# Nanobody interface review: bacterial acylphosphatase

Target, bacterial acylphosphatase: MPTVHYIIAGTVQGVGFRRFVMLNAQRLGLRGFVANLEDGTVECVAQGDMDTISELEMLLRQGPHHSDVTSITCTDVDNSRTYTQFRII

Starting nanobody (both chains numbered sequentially): EVQLVESGGGLVQAGGSLRLSCAASGFTIRGGNSYWYRQAPGKEREWVAAINSGGSTRYADSVKGRFTISRDNSKNTVYLQMNSLKPEDTAVYYCNVLKLLRGKIGIDYWGQGTQVTVSS

Predicted complex (target, then binder):
């Protein structure tokens, strides 16, 4: 099952970013997680159909009202574990 | 060498239209997401529009209904059609693509930008 690992940088912590991602990922039927990292970035793992992951990527780039996404790095993850839901962790 | 080159900017009267182009070289835009941003003098850069691999589009509220992002894979080019332009649309417009490197690592790449000036 396609799985993409994102690191999102910018003004992305403390602005409702994780909740924004979780709600959109759940609406899209994606699995995985979103988490704050200690360096101020947000980590997002999205698992599901590649076209649907591509839709989430546009939402990650947009972000919620108070955010400012300055860069995104991504990696395809081969042989990832299977996620059963999308959670904030 | 990977390059994104924006063109099509210029001076236009309010209510007018412009079509921006972003030509990619050194990689193929097919199968990925492409984005337009803009930055007005003294302001932070803002996201404007996006198109995903499947052709789905999203727009900032400030431009929705007036701007259209599109892609021509045969020309390796992304477009931004800007209609009903307003003075507040004055900015340098940048295209942005998540550049996939060998080994499936995607890194942001930015063009140099093209100036759009809308006079009243």
């Amino acid at each position: 099952m396609p799985t993409v690992h994102y690191i999102i940088a910018g003004t992305v912590q403390g602005v409702g970013f994780r909740r924004f991602v979780m709600l959109n990922a759940q609406r899209l039927g994606l699995r995985g997680f979103v988490a704050n990292l200690e360096d101020g970035t947000v980590e997002c793992v999205a698992q599901g159909d590649m076209d649907t992951i591509s839709e989430l990527e546009m939402l990650l780039r947009q972000g919620p009202h108070h955010s400012d996404v300055t860069s995104i790095t991504c990696t395809d993850v081969d042989n990832s574990r299977t996620y059963t839901q999308f959670r904030i962790i | 060498e990977v390059q994104l080159v924006e063109s099509g900017g210029g001076l236009v009267q309010a209510g007018g239209s412009l079509r921006l182009s972003c030509a990619a070289s050194g990689f193929t835009i097919r199968g990925g997401n492409s984005y337009w941003y803009r930055q007005a003098p003294g302001k932070e850069r803002e996201w404007v529009a996006a198109i995903n691999s499947g052709g789905s589009t999203r727009y900032a509220d400030s431009v929705k209904g007036r701007f259209t992002i599109s892609r021509d894979n045969s020309k390796n080019t992304v477009y931004l059609q800007m209609n009903s332009l307003k003075p507040e649309d004055t900015a340098v417009y940048y295209c942005n693509v998540l550049k996939l490197l060998r080994g499936k690592i995607g890194i942001d790449y930015w063009g140099q930008g093209t100036q759009v000036t809308v006079s009243s």

All structures and binding effects described here were computed rather than measured.

## CDR2 and CDR1 on the target helix

Round 1 combined R58S and I107L, for a large predicted loss. The binder's R58 in CDR2 had lain against target M58 and L59 and hydrogen-bonded to Q62, while its I107 in CDR3 only grazed target I72. The variant could not be placed reliably. Serine probably lacked arginine's reach, though the two changes were not separated.

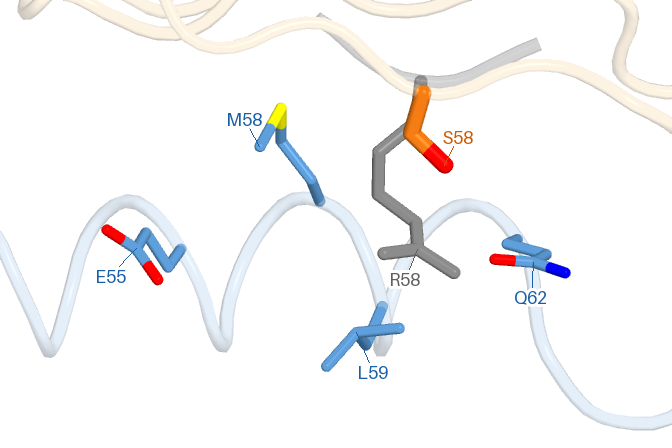
R58S near target E55, M58, L59 and Q62, with the old side chain gray, the new one orange and target residues blue. In every panel, a dashed line is a polar contact in that particular model; a bond that most other predictions lack is treated as absent in the text.

In round 2, S56N with N96E was expected to reduce affinity sharply. The binder's S56 in CDR2 had hydrogen-bonded to target E55, and its N96 in CDR3 had brushed target R61. Glutamate might seem a natural partner for that arginine, but no dependable complex emerged to show what either new side chain did.

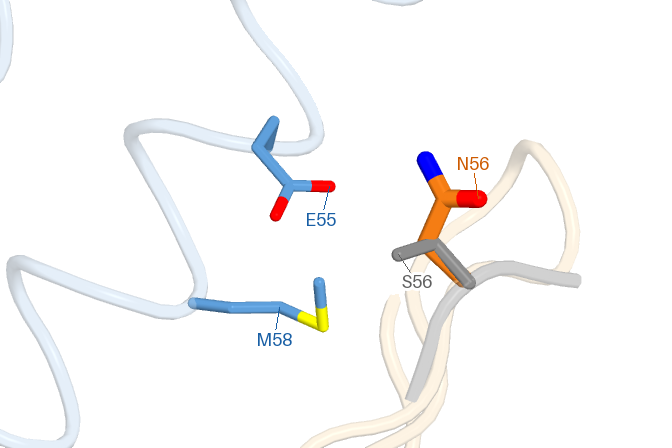
S56N laid onto the earlier design's pose, beside target E55 and M58.

Round 3 tried Y35L and N52G and brought a large predicted loss. In CDR1, leucine kept Y35's contact with target R61 but gave up its packing on M58 and hydrogen bond to E57. In CDR2, N52 had bonded to target S54 and E55 and rested on S54 and M58; glycine merely skimmed M58. The binder shifted, and its N33 lost bonds to the helix. Some new packing formed, apparently too little to compensate.

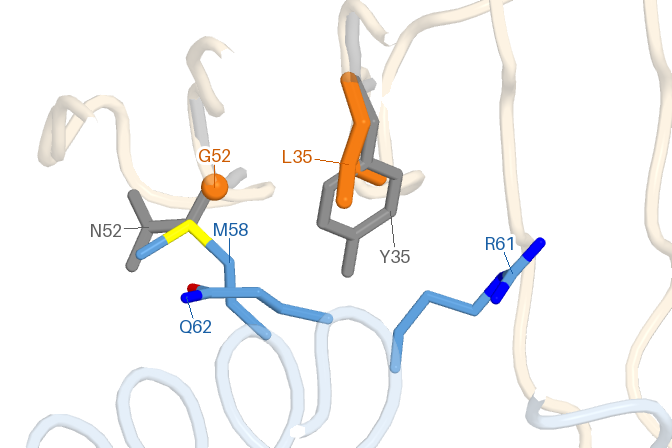
Y35L and N52G near target M58, R61 and Q62, with the old binder laid onto the new pose.

## CDR3 and CDR1 around target E57 and R61

Affinity was expected to fall steeply with R58D and D108V in round 4. The binder's D108 in CDR3 had formed a salt bridge with target R61 and a hydrogen bond to the I72 backbone, neither of which a valine side chain can make. Aspartate at binder position 58 also brought negative charge toward an acidic helix. Either could explain why the binding mode became uncertain.

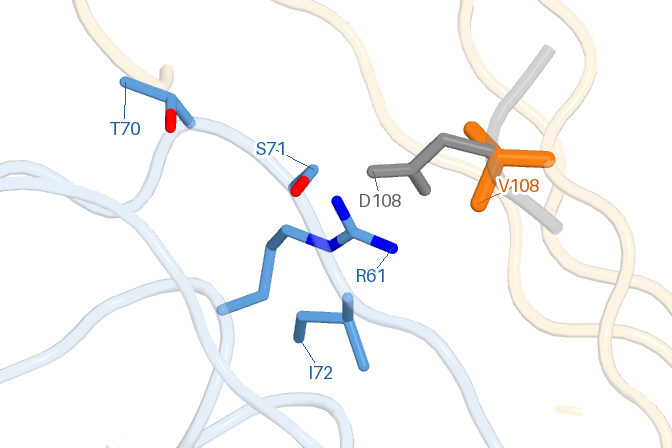
D108V laid onto the earlier design's pose, near target R61, T70, S71 and I72.

Round 5, I51Y with L98M, gave a predicted loss. Binder position 51 in CDR2 stayed in marginal contact with target M58, and methionine in CDR3 covered target E57, I72 and C74 as leucine had. The cost may have been indirect, since the binder's Y37 left target R61 and its D108 lost the bond to the I72 backbone.

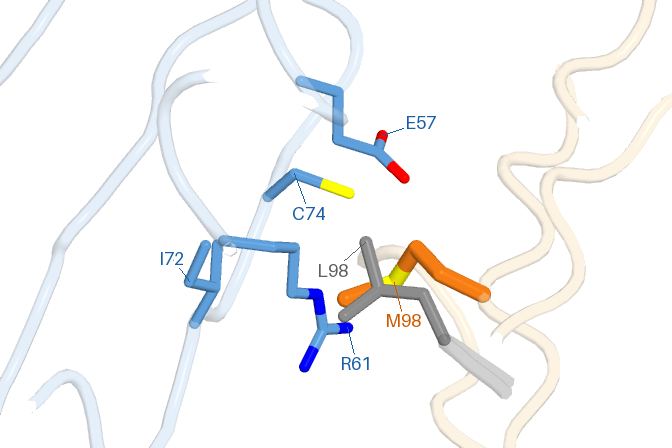
L98M among target E57, R61, I72 and C74.

N33D and G106R, in round 6, were expected to reduce affinity greatly. The binder's N33 had hydrogen-bonded to target S54 and E57, so aspartate would set like charges together. Its G106 in CDR3 had paired backbone to backbone with target C74, where a long side chain might not fit. Both explanations remained inferences, as the modelled placement was unreliable.

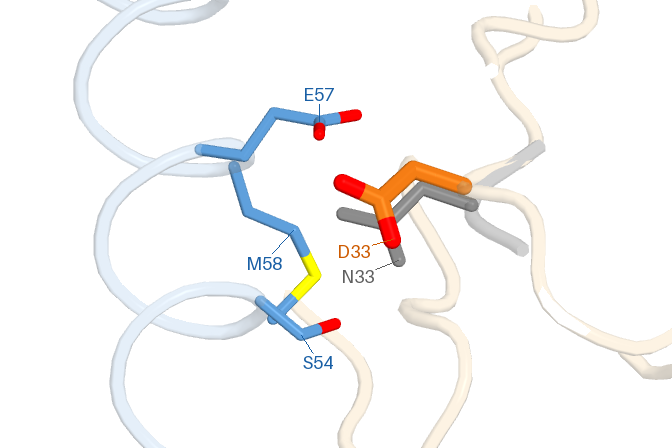
N33D laid onto the earlier design's pose, facing target S54, E57 and M58.

Round 7 made N33L alone, and the predicted loss was large. Again no trustworthy complex formed. Leucine is close to asparagine in size, but its side chain cannot hydrogen-bond to target S54 or E57. Since aspartate cannot normally donate a hydrogen bond either, both variants were consistent with a need for a donor here.

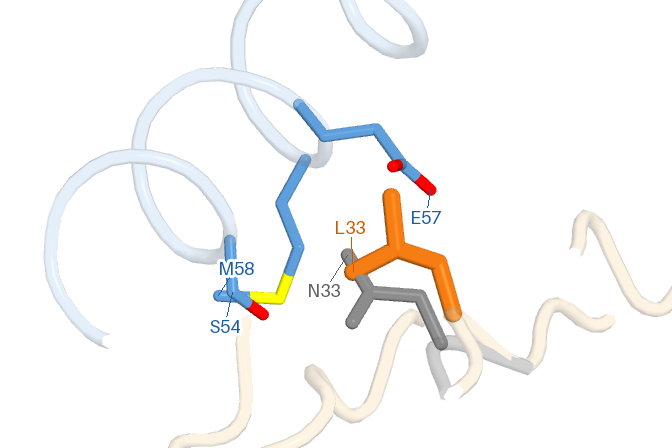
N33L laid onto the earlier design's pose, facing target S54, E57 and M58.

Pairing I107V with D108T in round 8 produced a heavy predicted loss, with no well-defined binding mode. The binder's I107 had made only faint contact with target I72. Removing D108's charge beside target R61 was therefore the likelier cause, as threonine is polar but cannot form a salt bridge.

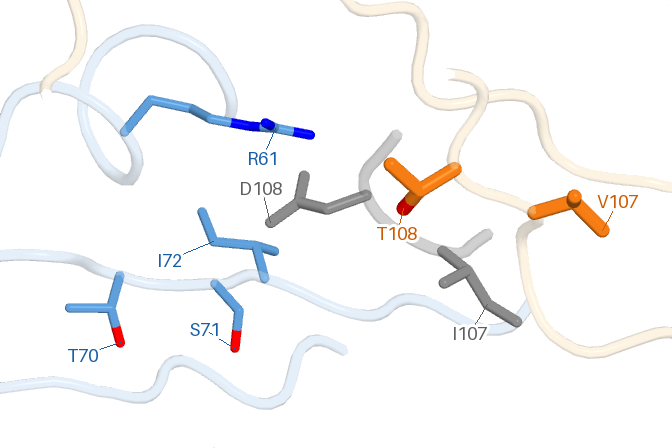
D108T and I107V near target R61, T70, S71 and I72.

## CDR3 along the target strand

Round 9 introduced L98P and K104R, which were expected to reduce affinity substantially. Proline gave up the binder's packing on target E57, I72 and C74, retaining only light contact with E57 and R61. Binder position 104 lost its backbone pairing with target D76, which passed to the binder's G103, and its N33 came away from target E57. Proline's constrained backbone may have reshaped the loop.

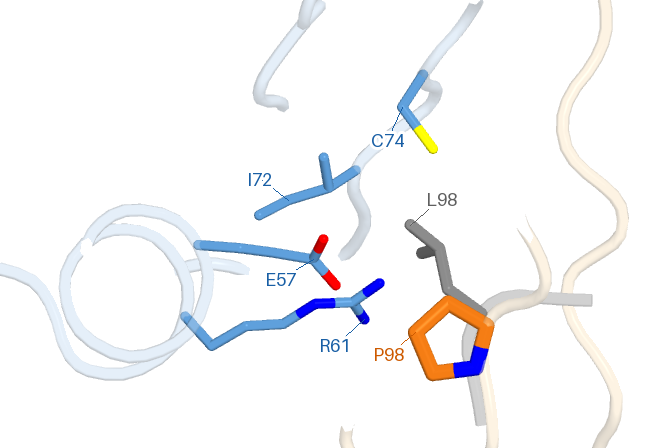
L98P near target E57, R61, I72 and C74.

Round 10 introduced L101Y and I105R, which were expected to enhance affinity, and both were carried forward. The binder's L101 had made no lasting contact, and tyrosine just reached target D76. Arginine, like isoleucine before it, sat loosely by target C74 and T75, now also brushing T73. The binder's G103 gained a backbone hydrogen bond to target D76, while its Y37 left R61 and its L98 and D108 lost contacts with I72. Positive charge may have suited this acidic target, but the contacts did not clearly explain the result.

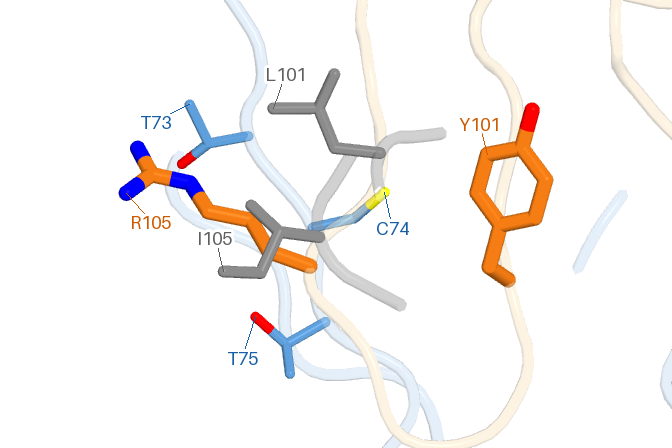
I105R and L101Y, with target T73, C74 and T75.

## Helix and strand together

R58T and N96T came in round 11, with a large predicted loss against the new best design so far. Threonine at binder position 58 hardly met target M58 and made none of arginine's contacts with L59 and Q62. The binder's N96 had by then formed a hydrogen bond to target R61, which threonine dropped. Both replacements seemed too short, and the binder's K104 also lost its backbone pairing with target D76.

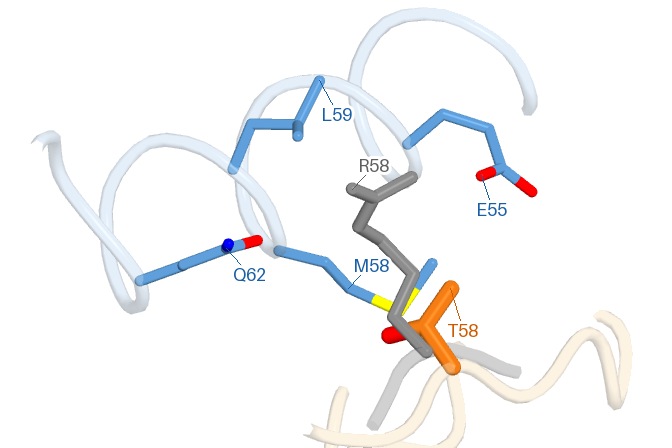
R58T near target E55, M58, L59 and Q62.

Round 12 combined G32S and K104R for a predicted gain, and this became the best design so far. Binder position 32 in CDR1 made no persistent contact before or after, and R104 kept lysine's backbone pairing with target D76. The binder's framework R45 gained a bond to the target T70 backbone, while its N33 and S53 each lost a bond to target S54. No direct contact accounted for the gain, although serine may have steadied CDR1. The tolerance of K104R here pointed to proline as the problem in round 9.

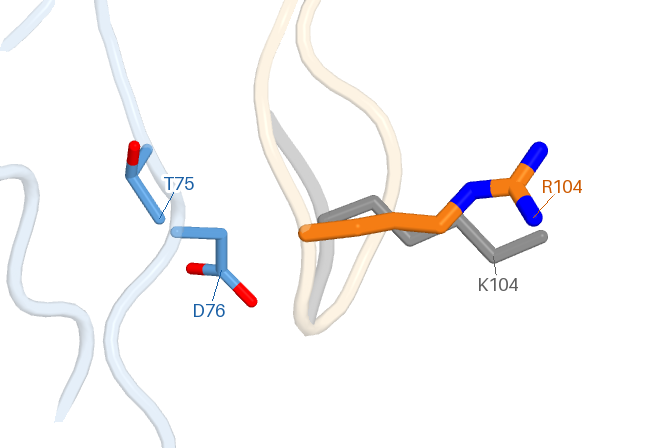
K104R beside target T75 and D76.

In round 13, S56R and D108H were expected to reduce affinity markedly. Arginine turned the binder's hydrogen bond with target E55 into a salt bridge, while histidine traded the salt bridge with target R61 for hydrogen bonds to R61 and the I72 backbone. The binder's N33 and N52 lost their bonds to target E57 and E55, respectively. The new charge pair apparently could not offset the old one and the disturbed helix contacts.

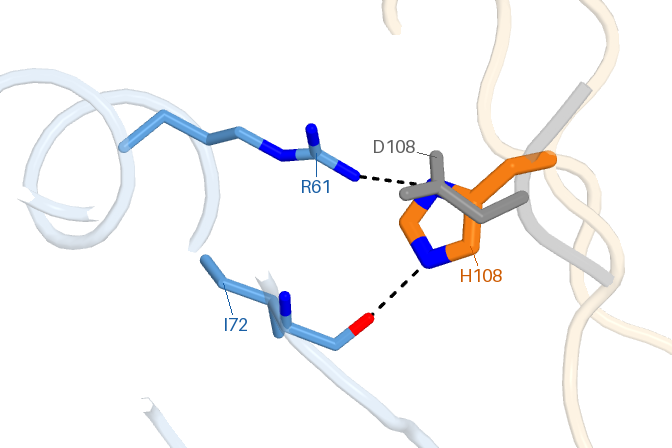
D108H beside target R61 and I72.

A large predicted loss followed L100F and R105S in round 14. The binder's L100 in CDR3 had nestled against target V4, C74, T75 and D76; phenylalanine reached M50 but left T75. Serine stayed as loosely placed as arginine had been, without its charge. The binder's R104 lost its backbone pairing with target D76, perhaps because the bulkier ring displaced the loop, though neither change was tested alone.

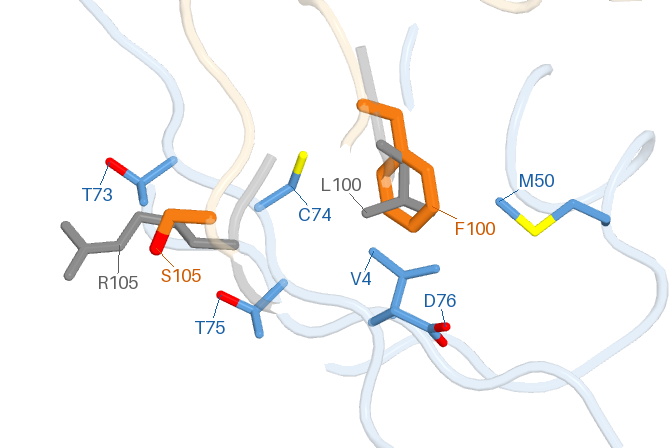
L100F and R105S, with target V4, M50, T73, C74, T75 and D76.

Round 15 tested G103D and D108Y, and affinity was expected to drop considerably. The binder's G103 had hydrogen-bonded through its backbone to target D76, so aspartate risked both repulsion and strain in the loop. Tyrosine removed the charge that had paired with target R61. The complex could not be modelled convincingly, leaving each change's share unknown.

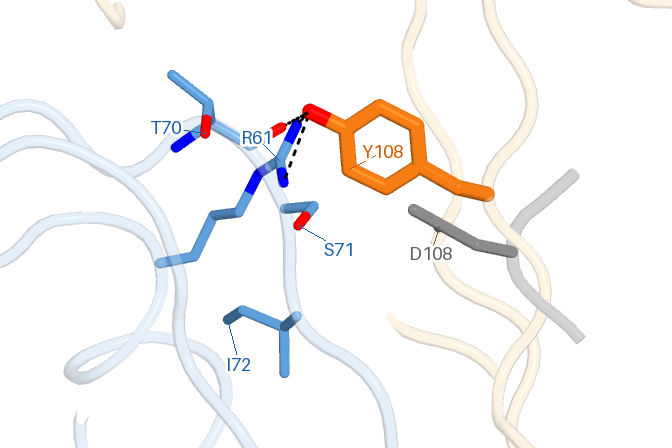
D108Y laid onto the earlier design's pose, near target R61, T70, S71 and I72.

N52F, alone in round 16, was expected to enhance affinity and was kept. Phenylalanine surrendered asparagine's hydrogen bonds to target S54 and E55 but spread across D51, S54, E55 and M58. The binder's W47 also settled onto target M58, its S56 bonded to D51, and its N33 exchanged some helix contacts for a bond to the S54 side chain. Together with the glycine variant of round 3, this suggested that covering the helix mattered more at this position than hydrogen bonding.

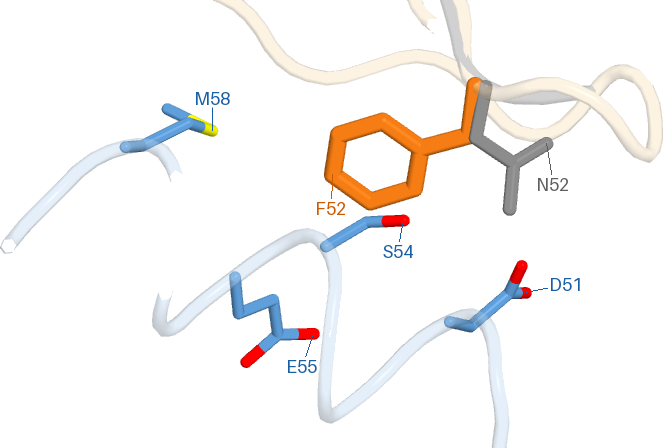
N52F against target D51, S54, E55 and M58, with the old binder laid onto the new pose.

Round 17 made N96T by itself, giving a predicted loss. The binder's hydrogen bond to target R61 disappeared, and threonine found no stable partner. Its G103 also lost backbone pairing with target D76, and new bonds from its Y101 and R105 apparently did not compensate. As in round 11, asparagine's longer reach seemed to matter.

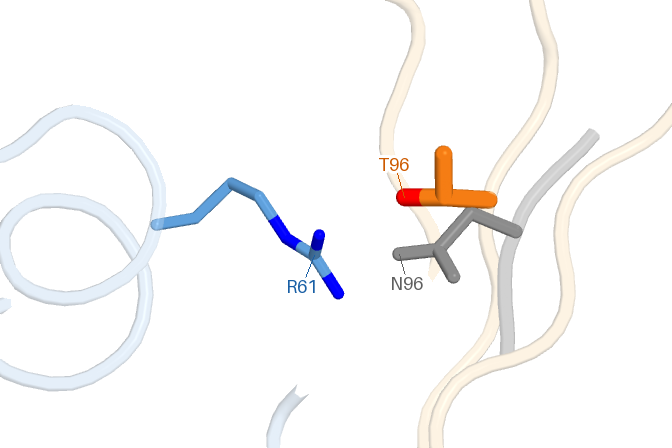
N96T near target R61.

## The whole interface

The best design overall came from round 16 and carried G32S, N52F, L101Y, K104R and I105R. It had a confidently modelled interface and a large predicted gain in affinity over the start.

Its sequence: EVQLVESGGGLVQAGGSLRLSCAASGFTIRGSNSYWYRQAPGKEREWVAAIFSGGSTRYADSVKGRFTISRDNSKNTVYLQMNSLKPEDTAVYYCNVLKLYRGRRGIDYWGQGTQVTVSS

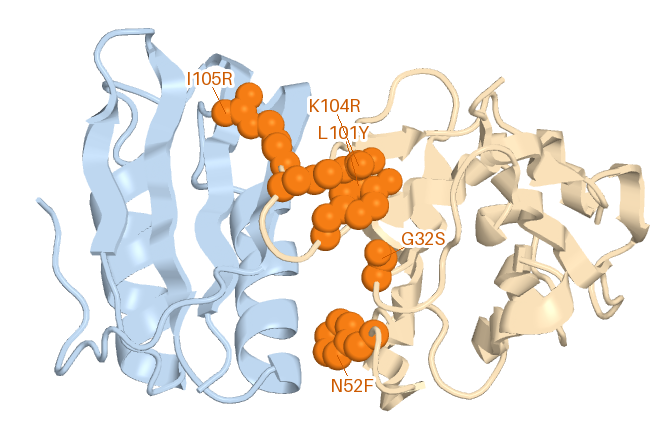
The final complex, with the target pale blue, the binder pale orange and side chains that differ from the start as orange spheres.

On the target helix, the predictions favored an aromatic ring at binder position 52, covering target D51, S54, E55 and M58, and a hydrogen-bond donor, asparagine, at position 33 for target S54 and E57. The binder's Y35 added a bond to target E57 and, with W47, packing on M58. Its R58 ended in a salt bridge with target E55, and every variant that shortened it fared much worse, though always alongside another change.

Around target R61, they favored the binder's N96 as a hydrogen-bond partner and D108 as a counter-charge, with framework Y37 and W110 packed alongside. Every replacement of D108 came with a large predicted loss, again only in paired changes.

Along the target strand, they favored a CDR3 that paired its backbone with target C74 and D76 through G106, G103 and Y101. Leucines at binder positions 98 and 100 covered the neighboring surface, including target V4, Y6, I72 and C74. Arginines suited positions 104 and 105, and the binder's R102 formed a salt bridge with target D78.

The predictions argued most directly against leucine at binder position 33 and threonine at 96. With less certainty, they also disfavored acidic residues facing the target's acidic patches, proline at 98, extra bulk at 100 and replacement of the CDR3 glycines.